Substitutions in a minibinder against glycine cleavage system H protein

The target was the bacterial glycine cleavage system H protein.

Target sequence: MSTYPDDLLYSRDHTWARVDDTVVTIGITDFAQENLGDIISVDLYTVDSAVKQGEPFGLIESSKATVELIAPVSGDIIAVNEDLFDDVGVLECDVYDAGWMIAVAIDRVDELDDLLDPDDYEEYVDQVQGRR

Starting binder sequence: SPDDVSRDDLYALAAEIRRLLDEVKRRHARRRRRRRHGSDRRDDRIMGQYIPIAEAALKVFQRRIDDGDDLESLERLGEILIRFLEAILERL

Modelled complex:
């Protein structure tokens, strides 16, 4: 069993995606959260925005850096977790539940084939860390 | 044209989304009070995530209808939200 939730797909940019038909919920992985250090703020695109796979959907400011949040799929943002604007501490405790960031109505279903399952993502993380 | 979506059609769709979301909330609350198994508890927790997402999405849907956004785009969004909520109800 992978150390990453088994009901999710993952990108090489360290986002997770929960797919429910054409609605995809997106957040960052705990690996990304750990690498960011102390998170200061999260700024997300608005619900009127479209996103494209491989392009930003927001910005995270941390003690270490300012990092673009990269969309794992293309589509229209239909929901944004505004709780994160008032309390980024949720991301330090629960990136996969309360730490969801956006929900997207996808228009290019084939893009899901580019995402990694939990085992492939775990292998990718090991590779990035120089363990392989 | 008589086949074009109207704002009244979209408000009716928003009302149906609200009705489905309220039913999801009722079943989820009832199920939480009766939980007895680890897998049932995980499913309940996952369903609890979907409620805030659906609330946020419905709020935006209603606001965009009020703002006079593109009616055909909103019809598609409304249908997506209904399918999402119906899938959740099937699991509850």
């Amino acid at each position: 069993m992978s150390t990453y939730p088994d009901d999710l797909l993952y990108s090489r940019d360290h986002t997770w995606a929960r797919v429910d038909d054409t609605v995809v919920t997106i957040g960052i992985t705990d690996f990304a959260q750990e690498n960011l250090g102390d998170i200061i703020s999260v700024d997300l695109y608005t619900v009127d925005s479209a996103v494209k796979q491989g392009e930003p959907f927001g910005l995270i400011e941390s003690s270490k850096a300012t990092v673009e949040l990269i969309a794992p799929v293309s589509g229209d943002i239909i929901a944004v977790n505004e709780d994160l604007f008032d309390d980024v501490g949720v991301l330090e405790c629960d990136v996969y539940d309360a730490g969801w960031m956006i929900a997207v109505a996808i228009d290019r279903v084939d893009e899901l084939d580019d995402l990694l399952d939990p085992d492939d993502y775990e292998e990718y993380v090991d590779q990035v860390q120089g363990r392989r | 044209s008589p086949d074009d979506v109207s704002r009244d059609d979209l408000y009716a769709l928003a009302a149906e989304i609200r009705r489905l979301l309220d039913e999801v909330k009722r079943r989820h609350a009832r199920r939480r009070r009766r939980r007895r198994h680890g897998s049932d508890r995980r499913d309940d927790r996952i369903m609890g995530q979907y409620i805030p997402i659906a609330e946020a999405a419905l709020k935006v849907f209603q606001r965009r209808i009020d703002d006079g956004d593109d009616l055909e785009s909103l019809e598609r969004l409304g249908e997506i939200l209904i399918r999402f909520l119906e899938a959740i109800l099937e699991r509850l």

All structures and binding outcomes described here were computed rather than measured.

1. The first candidate carried R83Q+F84Q in binder helix 3. R83 had formed a salt bridge with target D21 and a hydrogen bond with T22, while F84 had rested against target D20 and V23. Predicted binding suffered greatly, and the starting design remained the incumbent. No reliable complex emerged, possibly because glutamine supplied neither the positive charge nor the aromatic surface.

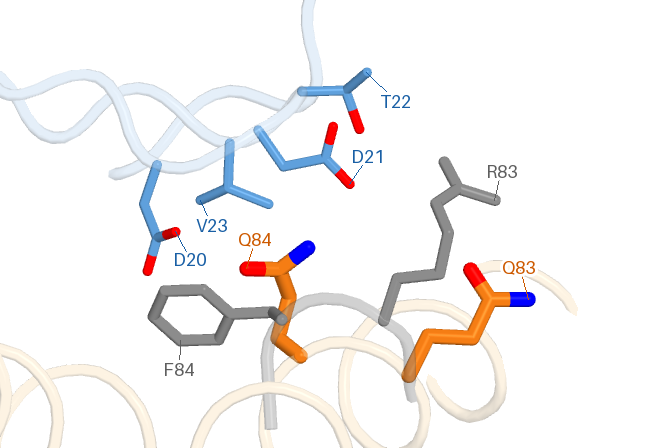
R83Q+F84Q is shown with old side chains in gray, new ones in orange, and target D20, D21, T22 and V23 in blue. These views use one predicted model apiece and draw its polar contacts as dashes; the discussion ignores those that don't recur across predictions.

2. R83K+F84M replaced the same binder residues, which faced target D20 through V23. Grafting the pair onto the incumbent loosened its modelled grip. The candidate's placement was uncertain. Since charge and hydrophobicity were retained, the shape of the arginine or the aromatic ring may have mattered.

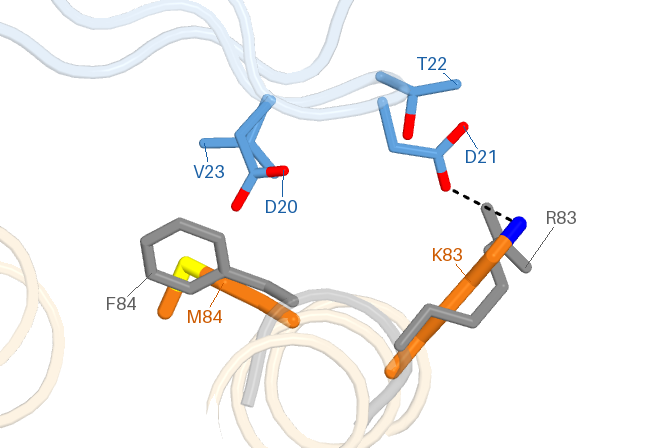
R83K+F84M is shown beside target D20, D21, T22 and V23.

3. I53R+V60P altered binder helix 2, where I53 had lain against target T25 and W100, and V60 against target V47. The mutant's predicted binding was greatly diminished, with no dependable binding mode. A charge in a largely nonpolar contact, a helix-breaking proline, or both could have been responsible.

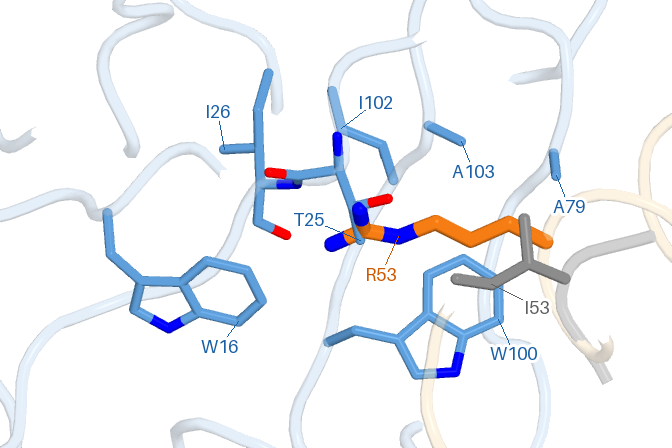
I53R is overlaid on the incumbent's pose, near target W16, T25, A79 and W100.

4. A57Y+I80H changed binder A57, which had grazed target I78 and A79, and binder I80, which had grazed target T22, V23 and A105. Compared with the incumbent, the candidate was predicted to have reduced affinity. It could not be placed confidently, perhaps because the rings fitted poorly where aliphatic residues had sat.

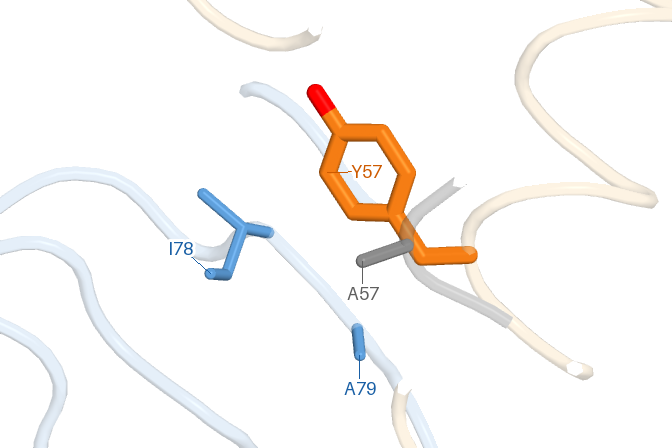
A57Y is shown with target I78 and A79.

5. A57R+L77M involved binder A57, lightly touching target I78 and A79, and binder L77, seated against that same isoleucine. The computed binding outlook was strongly negative, and the new contacts were unresolved. Arginine plausibly brought too much bulk and charge to a hydrophobic patch, although methionine may have contributed.

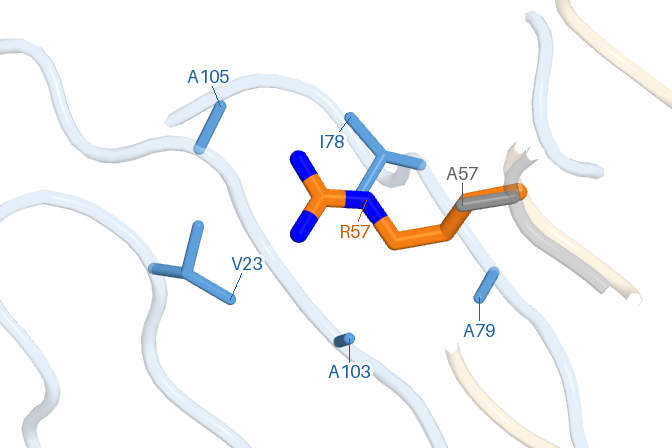
A57R is overlaid on the incumbent's pose, near target V23, I78, A79 and A103.

6. P52A+I53V changed neighbours in binder helix 2. P52 had made no lasting target contact, whereas I53 had met target T25 and W100. Predicted binding improved greatly, and this candidate became the incumbent. V53 leaned on target W100, and A52 brushed it. Binder R45 and I46 gained packing against target D97 and R18, respectively. Binder Q49 exchanged its packing and side-chain hydrogen bond with target D97 for a bond to that residue's backbone, and binder D69 no longer lay near the like-charged target D48. Removing proline may have regularized the helix, and the smaller valine may have let it settle closer, but their effects were not separated.

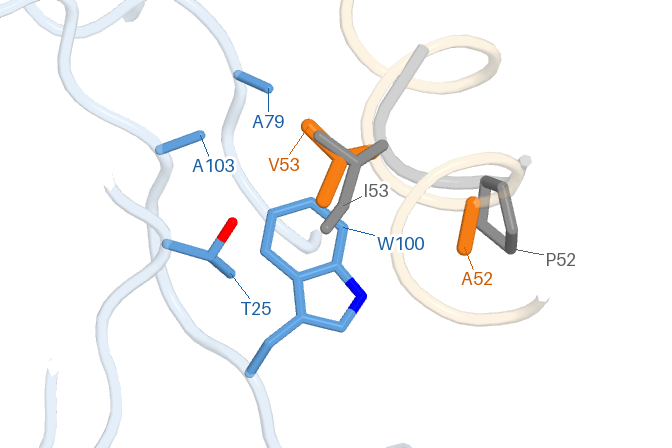
P52A+I53V is shown with target T25, A79, W100 and A103.

7. R42K+I88T replaced binder R42, salt-bridged to target D6, and binder I88, in marginal contact with target D20. Adding the pair left the modelled grip essentially unchanged, and the incumbent was kept. K42 preserved the bridge and packed against target D7, while T88 remained peripheral. Either basic residue therefore seemed adequate at position 42.

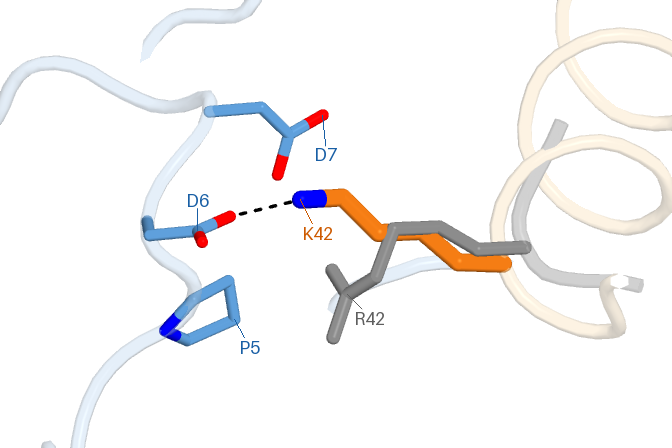
R42K is shown beside target P5, D6 and D7.

8. In Q49Y+V60F, the original binder Q49 had hydrogen-bonded to target R18 and the backbone of Y96 and D97 while resting on W100. Binder V60 had contacted target V47. This mutant's computed binding fell sharply, and no trustworthy arrangement was found. The aromatic rings may have crowded the interface or disrupted the glutamine's hydrogen bonds.

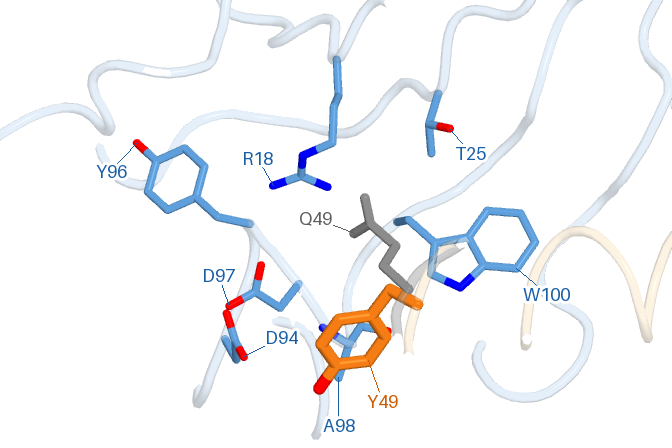
Q49Y is shown among target R18, T25, Y96, D97 and W100.

9. A52F+I80Y replaced binder A52, at the edge of target W100, and binder I80, now lying against target A105. Relative to the incumbent, affinity was predicted to drop greatly. The bound geometry was uncertain, but at least one site probably lacked room for a large ring.

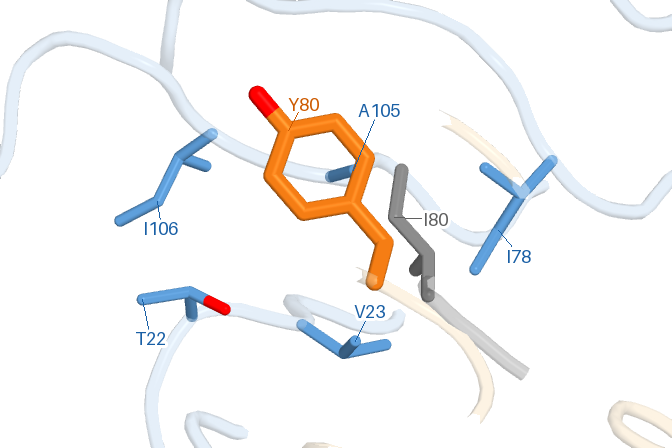
I80Y is shown with target T22, V23, I78 and A105.

10. R76N+R91N exchanged arginines in binder helix 3 that had formed salt bridges with target D76 and D20, respectively. The predicted outlook for binding was negative. Neither asparagine held a persistent target contact, suggesting that length and positive charge were useful at one or both positions.

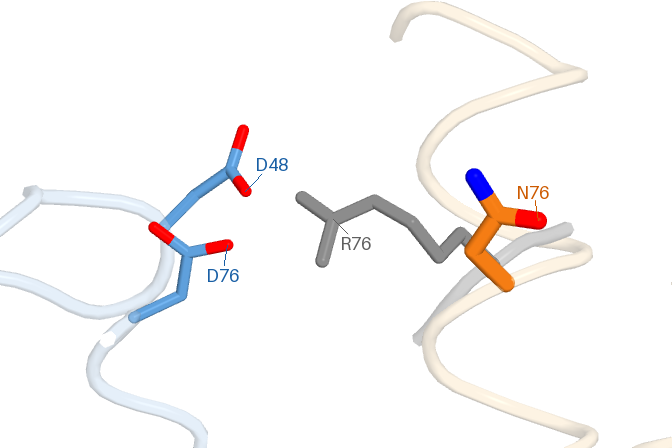
R76N is shown with target D48 and D76.

11. R42T+Q49M altered binder R42, paired with target D6, and binder Q49, hydrogen-bonded to target R18, Y96 and D97. Modelled binding suffered. T42 lost steady contact, while M49 packed against target R18, T25, D97 and W100 without those hydrogen bonds. Among other shifts, binder Y50 gained a hydrogen bond to target D20, and binder D69 approached target D48. Nonpolar packing apparently did not make up for the lost polar interactions.

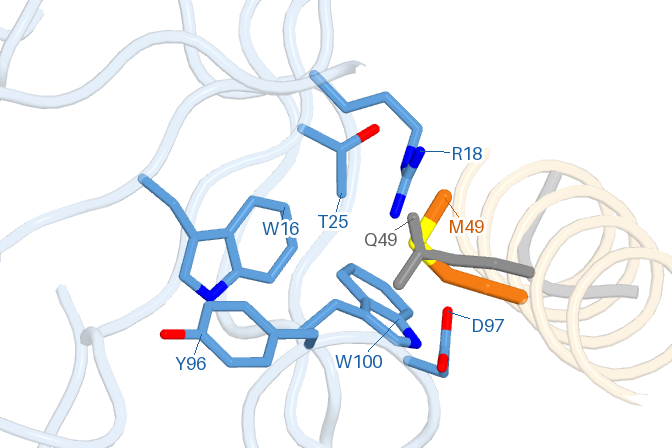
Q49M is shown among target R18, T25, Y96, D97 and W100.

12. I46V+I80L changed binder residues that had rested on target R18 and A105, respectively. Grafted onto the incumbent, the pair left the expected grip about the same and was not carried forward. V46 still met target R18, L80 lay against target V23 and I78, and binder K59 gained a salt bridge with target E82. Both sites appeared tolerant of similar aliphatic residues.

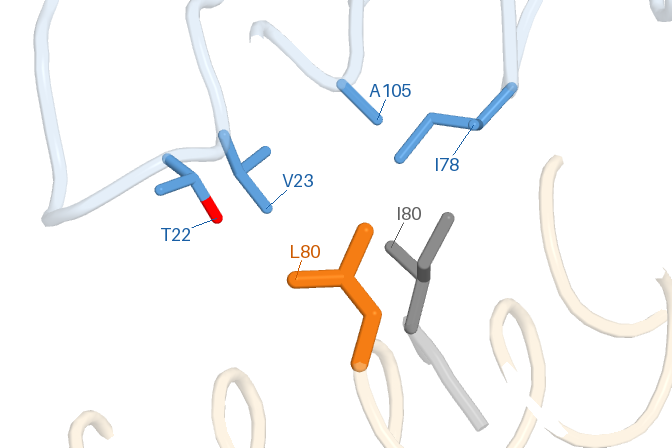
I80L is shown with target T22, V23, I78 and A105.

13. R42N+L81F replaced binder R42, the partner of target D6, and binder L81, which had skimmed target I78. Predicted binding of the mutant was much diminished. N42 only brushed target D7, and F81 made no stable target contact. The lost salt bridge probably contributed, but the contacts alone did not explain so large a decline.

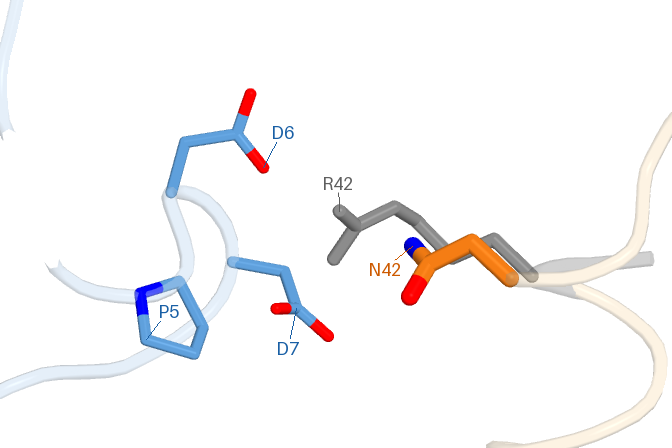
R42N is shown beside target P5, D6 and D7.

14. A57L+F84M changed binder A57, just reaching target I78 and A79, and binder F84, lying on target D20 and V23. Against the incumbent, it was predicted to reduce affinity greatly, and no convincing complex formed. This fitted limited space at position 57, a preference for phenylalanine at 84, or both.

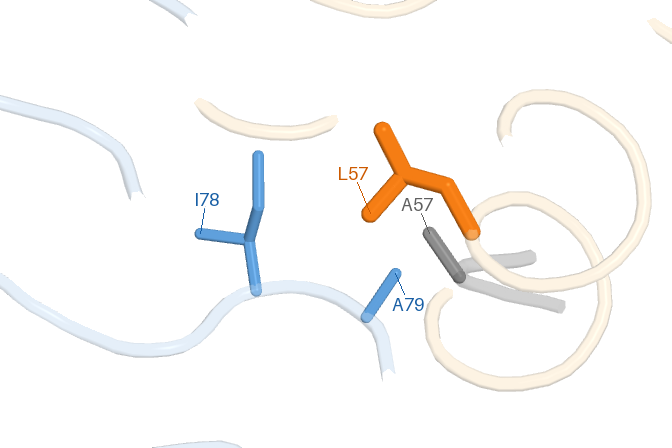
A57L is shown with target I78 and A79.

15. V60A+S73K replaced binder V60, in contact with target V47, and binder S73, which had scarcely reached target D48. The computed binding outlook was positive, and the candidate became the incumbent. A60 still met target V47, while K73 formed salt bridges with target D48 and D76. These may have outweighed the return of binder D69 toward target D48 and the loss of contacts from binder R63 to target E82 and binder I80 to target A105. The smaller alanine could also have helped.

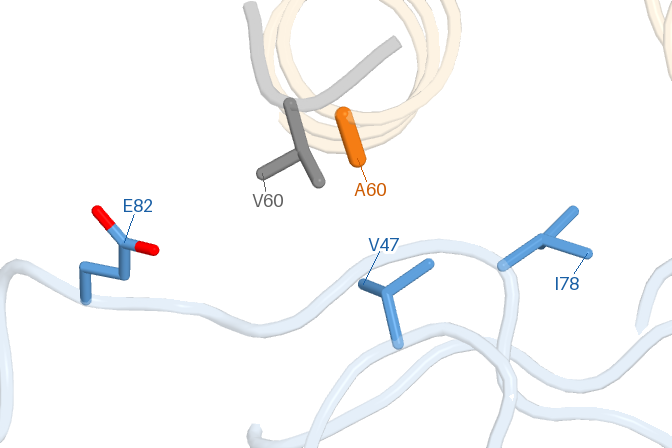
V60A is shown with target V47, I78 and E82.

16. R45I+R64Q replaced binder arginines that had combined packing with salt bridges at target D97 and D48, respectively. Predicted binding was essentially unaffected, and the incumbent stood. I45 kept its packing, while Q64 only grazed target V47 and D48. Binder R63 and I80 regained their contacts, and binder D69 left target D48. These shifts may have compensated, or the original bridges may have contributed little.

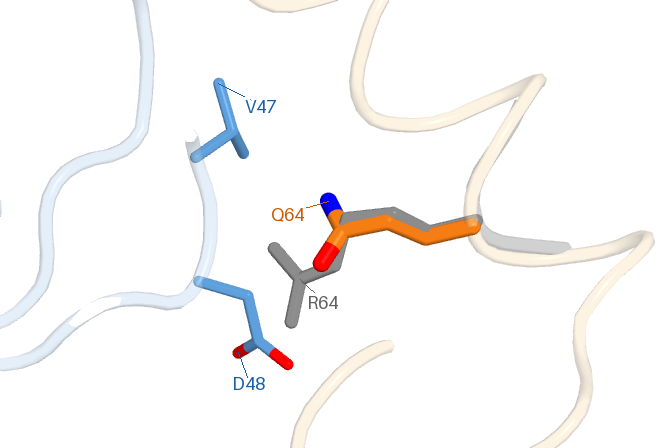
R64Q is shown beside target V47 and D48.

The best design overall was candidate 15, which carried P52A+I53V+V60A+S73K. It had a confidently modelled interface and was predicted to bind far better than the starting design.

Final binder sequence: SPDDVSRDDLYALAAEIRRLLDEVKRRHARRRRRRRHGSDRRDDRIMGQYIAVAEAALKAFQRRIDDGDDLEKLERLGEILIRFLEAILERL

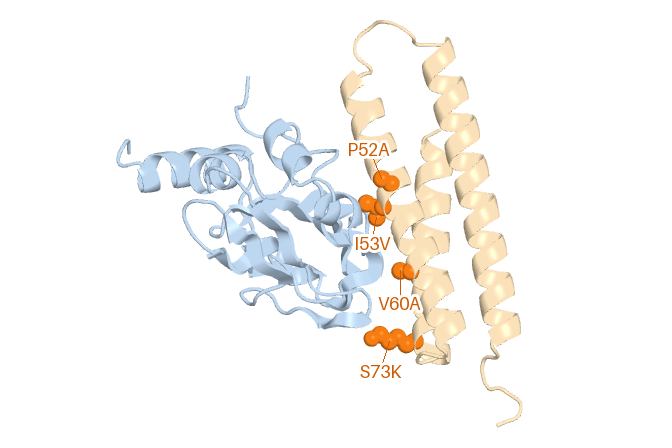
The final complex is shown with the target in pale blue, the binder in pale orange, and side chains that differ from the start as orange spheres.

The predictions favored compact nonpolar residues along binder helix 2: A52 and V53 against target W100, A57 beside target I78 and A79, and A60 against target V47. Nearby, they favored glutamine at binder position 49, hydrogen-bonding to target R18 and the backbone of Y96 and D97. On binder helix 3, the preferred designs kept L77 against target I78, an aliphatic residue at 80, and F84 against target D20 and V23.

Around this centre, the predictions favored basic side chains facing the target's acids: binder position 42 toward target D6, 73 toward D48 and D76, 83 toward D21, and arginine at one or both of 76 and 91. The charges at binder positions 45 and 64 appeared dispensable. Because substitutions always came in pairs, these individual preferences remained inferences. The features to avoid, on the same evidence, were proline within helix 2, bulky residues at binder positions 52, 57 and 60, charge at 53, rings at 49 and 80, and loss of the positive charge at 42.